# A helical minibinder against a Desulfovibrio ArsR family regulator

The surface that this binder covered was mostly helical: a stretch of aromatic and aliphatic side chains, bordered by charged and polar ones. It belongs to an ArsR family transcriptional regulator from Desulfovibrio, and the 63-residue binder laid two helices against it.

Target sequence: MGMNSSYITALPDDWERVARVFSAMGDATRQRILLLFEPGESISLSSLVATVGLSRTAVSHHVNVLVRAGLLIPRRQGKEVLYRRDLPFALEMLDRVRDYALAELAAEQGERS

Starting binder: DELEEELKEARRAFIESLEEILDYLESSGDGKDSRKVFELLIKVANAFFNYLRIKEEFEAASQ

All structures and binding effects described here are computed predictions, not experimental results. Each round made one mutation in the binder and was compared with the best design so far.

## Round 1: Phe14 to Tyr

Phe14, on the binder's first helix, rested against the target's Val97. With tyrosine there, predicted binding was weaker, and Phe14 stayed. The new ring touched target Val97 and Ala101 and hydrogen-bonded to Glu104, but binder Asn46 lost its bond to target Gln31. The hydroxyl may not have repaid the cost of shedding water.

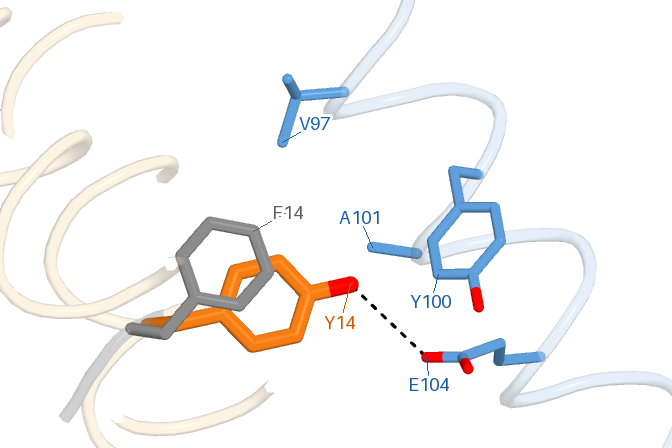
Phe14 to Tyr near Val97, Tyr100, Ala101 and Glu104, with the old side chain gray, the new one orange and target residues blue. Throughout, dashed lines are the polar contacts of just the one model drawn; the text counts only contacts that most of the models share.

## Round 2: Phe38 to Tyr

On the second helix, Phe38 lay against target Arg85, Leu87 and Ala90. The predicted effect of tyrosine was positive, and it was carried forward. Tyr38 kept Arg85 and Leu87 and traded Ala90 for target Leu34. A larger ring bearing a polar group probably suited this partly greasy, partly charged site.

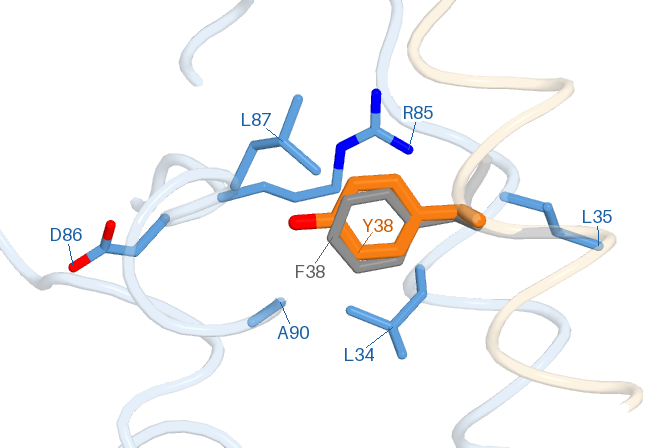
Phe38 to Tyr among target Leu34, Arg85, Leu87 and Ala90.

## Round 3: Arg35 to Met

Binder Arg35 only grazed the target's Leu35 and Glu38. The methionine variant was a poorer predicted binder and was dropped. Although Met35 settled against Leu35, it removed a positive charge near Glu38, which may have mattered more.

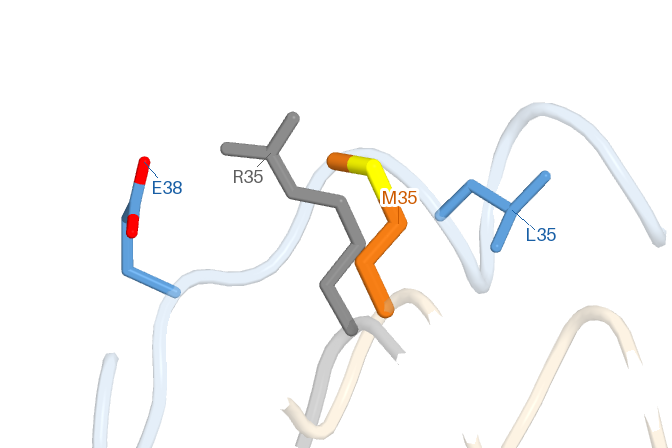
Arg35 to Met beside target Leu35 and Glu38.

## Round 4: Leu22 to Tyr

Leu22, on the first helix, leaned on target Arg98. Tyrosine made predicted binding stronger and was kept. It packed against target Leu94 and Arg98 and hydrogen-bonded to the Asp95 side chain and the backbone of Leu94 and Asp95. Binder Ser34 also regained a bond to target Arg85. Tyrosine's long ring probably placed its hydroxyl where leucine had nothing to offer.

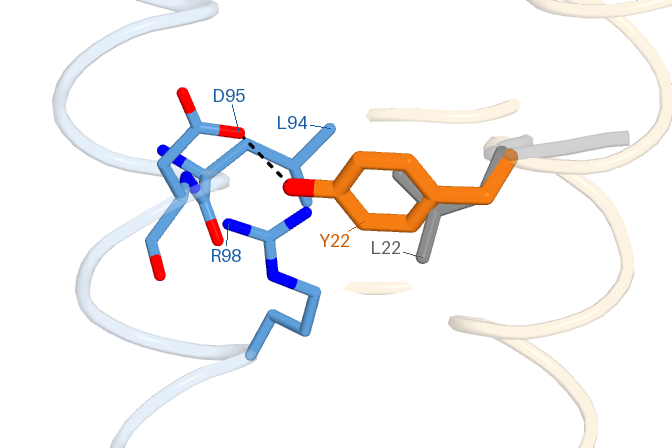
Leu22 to Tyr beside target Leu94, Asp95 and Arg98.

## Round 5: Val44 to Ala

Val44, midway along the second helix, contacted target Phe22 and Leu94. Alanine had a strongly negative predicted effect, so valine remained. Ala44 hardly reached Phe22, and although new contacts appeared elsewhere, binder Tyr22 lost its Leu94 packing and its bonds to Asp95. The smaller residue likely left a cavity that let the interface shift.

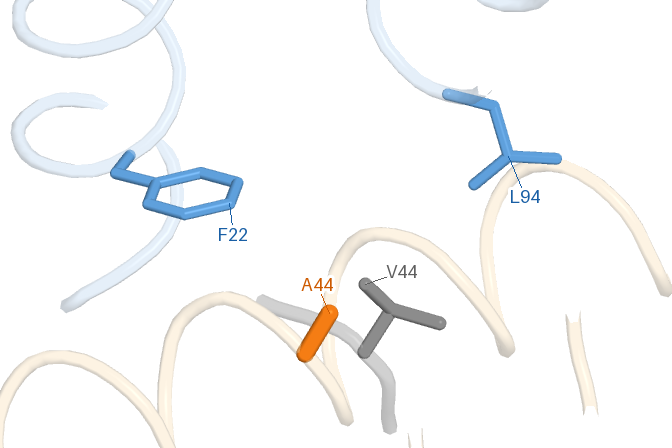
Val44 to Ala beside target Phe22 and Leu94.

## Round 6: Phe48 to Tyr

Binder Phe48 sat among target Trp15, Phe22, Val97 and Tyr100. Predicted binding was weaker with tyrosine, which was discarded. Tyr48 held Trp15 and Val97 but lost Phe22 and Tyr100, suggesting that this hydrophobic pocket accommodated a hydroxyl poorly.

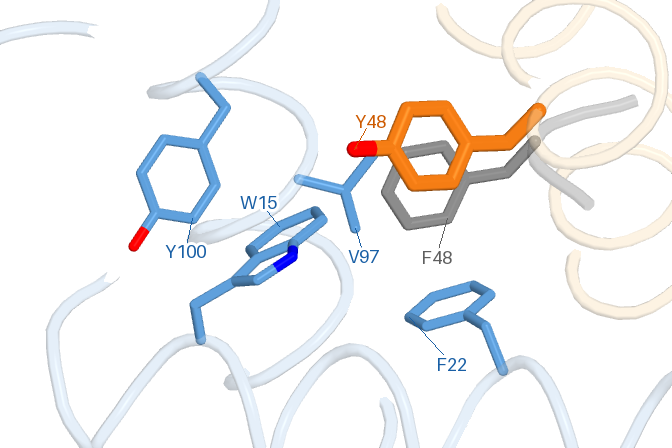
Phe48 to Tyr among target Trp15, Phe22, Val97 and Tyr100.

## Round 7: Tyr38 to Trp

Binder Tyr38 touched target Leu34, Arg85 and Leu87. Tryptophan left predicted binding about the same, and tyrosine stayed. The indole also reached target Leu71, Asp86 and Ala90. Either large, partly polar ring apparently served, and the wider footprint added no clear benefit.

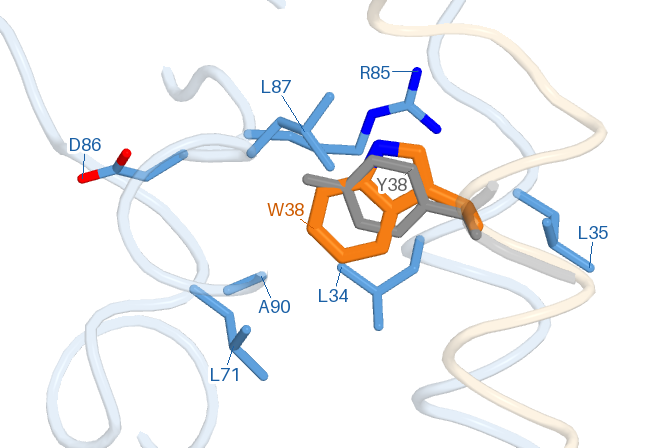
Tyr38 to Trp among target Leu34, Leu71, Arg85, Asp86, Leu87 and Ala90.

## Round 8: Tyr22 to Glu

Binder Tyr22 bonded to target Leu94 and Asp95 and lay along Arg98. Glutamate gave a poorer predicted binder and was not kept. It formed a salt bridge with Arg98 but gave up Leu94 and Asp95. An exposed ion pair was probably worth less than the ring and its hydrogen bonds.

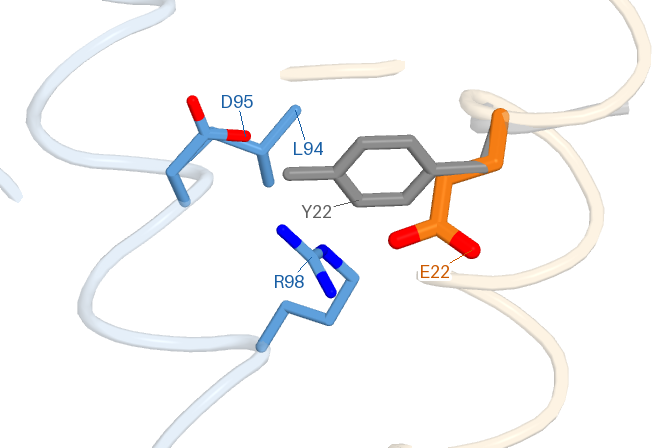
Tyr22 to Glu beside target Leu94, Asp95 and Arg98.

## Round 9: Ser34 to Asp

Ser34, near the start of the second helix, hydrogen-bonded to target Arg85. The predicted effect of aspartate was neutral, so serine remained. Asp34 merely brushed target Pro39 and Arg85, and binder Val44 lost touch with target Phe22. The serine's bond was apparently dispensable.

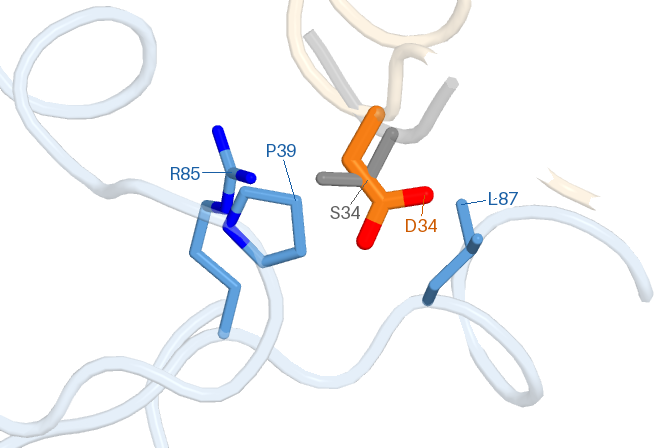
Ser34 to Asp near target Pro39, Arg85 and Leu87.

## Round 10: Phe49 to Asn

By now binder Phe49 made only glancing contact with target Ser23. The asparagine variant was a better predicted binder and became the best design so far. Asn49 hydrogen-bonded to the backbone of target Phe22. A compact amide with a partner probably suited this spot better than a large ring with little to cover.

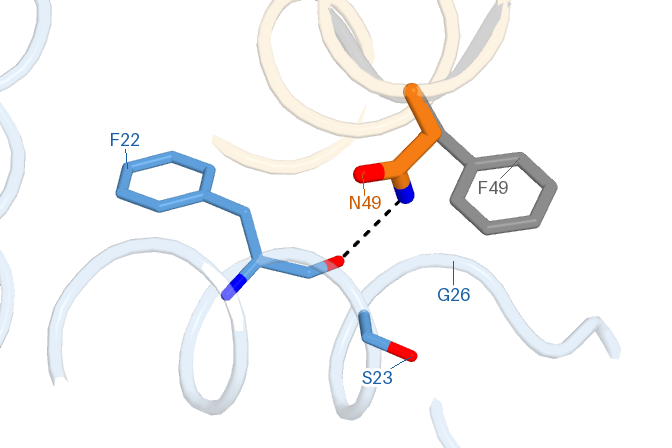
Phe49 to Asn near target Phe22, Ser23 and Gly26.

## Round 11: Ser34 to Glu

Binder Ser34 touched target Pro39 and still bonded to Arg85. With glutamate, predicted binding was essentially unchanged, and serine was retained. Glu34 made a salt bridge with Arg85 and touched Pro39 and Leu87, while binder Tyr38 lost target Leu34. As with aspartate, the charge seemed to bring no net gain.

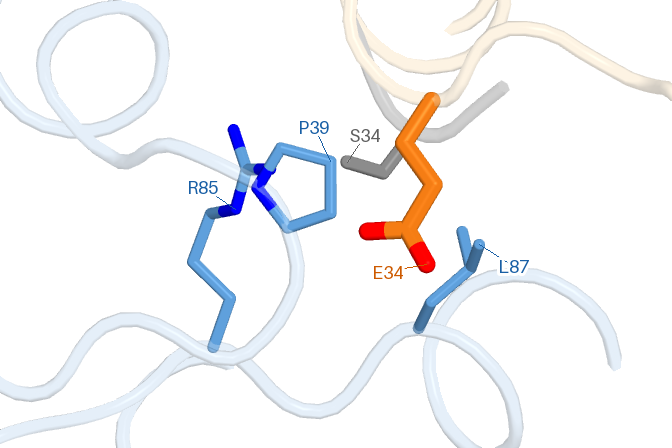
Ser34 to Glu near target Pro39, Arg85 and Leu87.

## Round 12: Ser17 to Ala

Ser17, on the first helix, had no lasting contact with the target. Alanine made no real difference to predicted binding and was not adopted. It too stayed clear of the target, which probably explains the indifference.

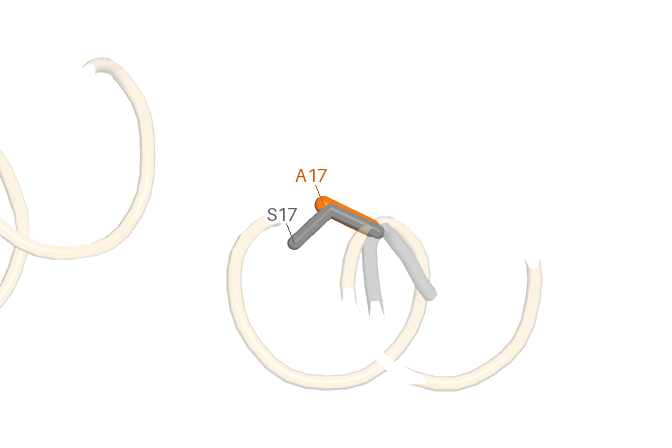
Ser17 to Ala, with no target residue close enough to draw.

## Round 13: Arg11 to Phe

Binder Arg11 formed a salt bridge with target Glu108. The predicted effect of phenylalanine was negligible, and arginine stayed. Phe11 lay against target Glu104 and Leu105, while binder Leu52 lost target Trp15. The new packing may have roughly offset the losses.

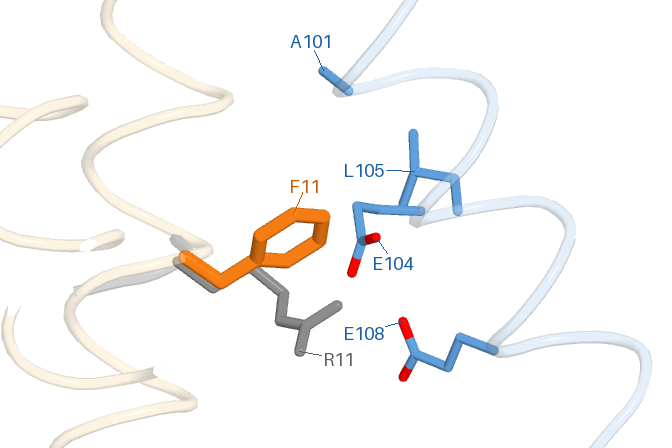
Arg11 to Phe near target Glu104, Leu105 and Glu108.

## Round 14: Asp30 to Gly

Asp30, in the loop between the binder's helices, made no persistent target contact. Predicted binding held level with glycine, so aspartate remained. Gly30 was equally detached, and binder Leu52 again slipped off target Trp15 without evident cost.

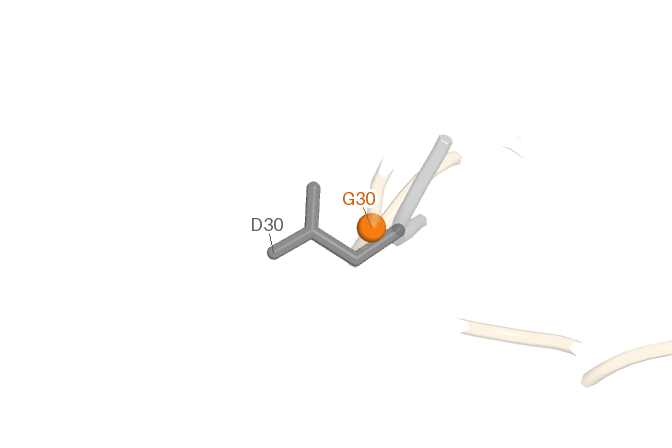
Asp30 to Gly, with no target residue near enough to show.

## Round 15: Leu18 to Arg

Leu18, on the first helix, packed against target Val97. Arginine made predicted binding much weaker and was rejected. Arg18 left Val97 and lay against target Arg98, and binder Tyr22 lost its backbone bonds to Leu94 and Asp95. Charge repulsion probably compounded the loss of hydrophobic contact.

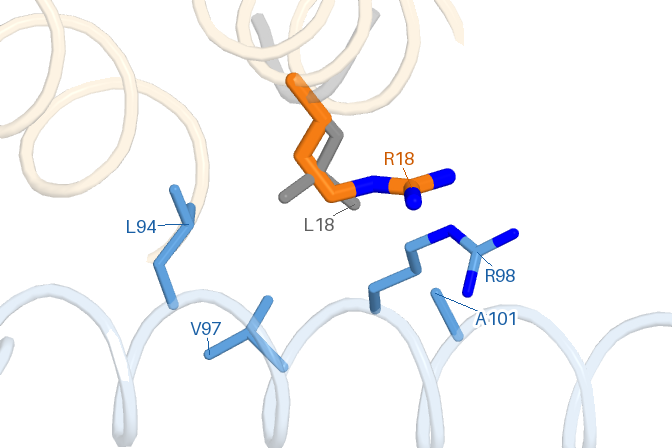
Leu18 to Arg near target Leu94, Val97 and Arg98.

## Round 16: Asn46 to Glu

Binder Asn46 hydrogen-bonded to target Gln31. The glutamate variant was neither a better nor a poorer predicted binder, and asparagine stayed. Glu46 also bonded to Gln31, so either polar group seemed adequate.

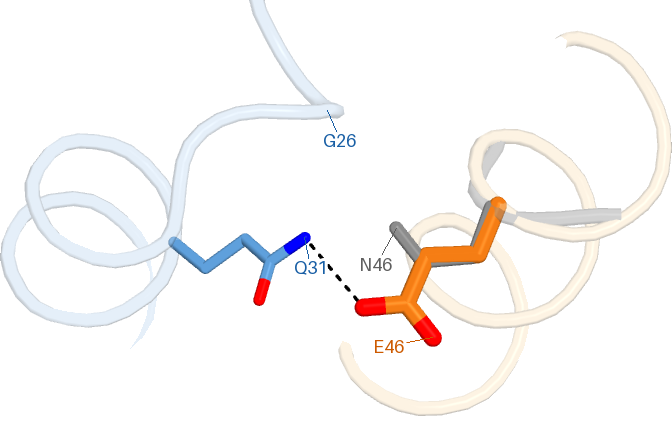
Asn46 to Glu near target Gly26 and Gln31.

## Round 17: Arg11 to Leu

Binder Arg11 was still paired with target Glu108. Leucine left predicted binding much as it was and was not carried forward. It touched target Glu104, Leu105 and Glu108, with contacts both gained and lost elsewhere. As with phenylalanine, packing could apparently stand in for the salt bridge.

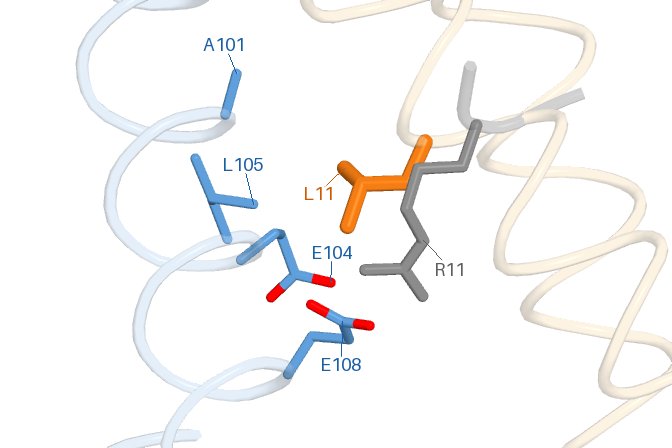
Arg11 to Leu near target Glu104, Leu105 and Glu108.

## Round 18: Tyr22 to Trp

Binder Tyr22 engaged target Leu94, Asp95 and Arg98. For tryptophan the predicted effect was negative, and tyrosine was kept. Trp22 touched only Arg98 and lost the hydrogen bonds. The site likely rewarded tyrosine's shape and hydroxyl more than aromatic bulk.

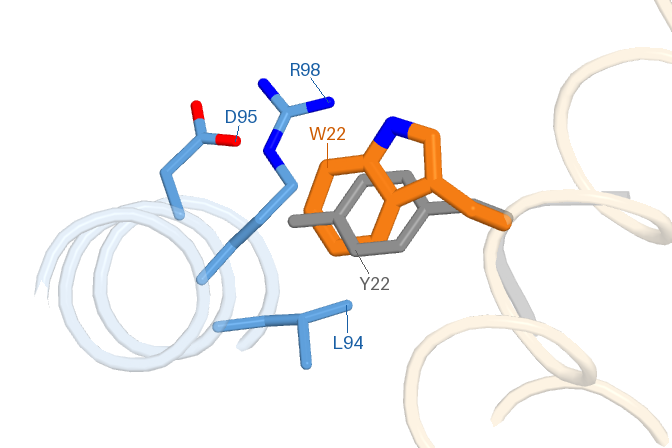
Tyr22 to Trp beside target Leu94, Asp95 and Arg98.

## The resulting design

The best design overall came from round 10 and combined Phe38 to Tyr, Leu22 to Tyr and Phe49 to Asn. It was a far better predicted binder than the start, with a confidently modelled interface.

Final binder: DELEEELKEARRAFIESLEEIYDYLESSGDGKDSRKVYELLIKVANAFNNYLRIKEEFEAASQ

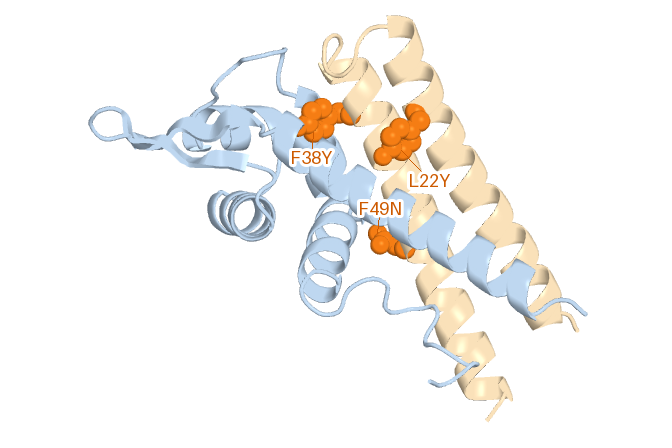
The final complex, with the target pale blue, the binder pale orange and the side chains that differ from the start as orange spheres.

## What this target wants from a binder

The predictions favored a well-filled, nonpolar center: binder Leu18 against target Val97, Val44 against Leu94, and Phe48 among Trp15, Phe22, Val97 and Tyr100. Shrinking position 44 or placing a positive charge at 18, beside target Arg98, cost the most. Adding a hydroxyl at 14 or 48 was also unfavorable.

Around that center, the predictions favored polar groups matched to their surroundings. Binder position 22 did best with tyrosine reaching target Leu94 and Asp95, ahead of leucine, glutamate and tryptophan. Position 38 suited tyrosine or tryptophan against target Arg85 and Leu87, and 49 preferred asparagine bonded to the target's Phe22 backbone. Arginine at 35, paired with target Glu38 in the final model, fared better than methionine.

Binder positions 11, 17, 30, 34 and 46 tolerated the mutations tried. Neither an added salt bridge nor a wider footprint was enough in itself to strengthen predicted binding.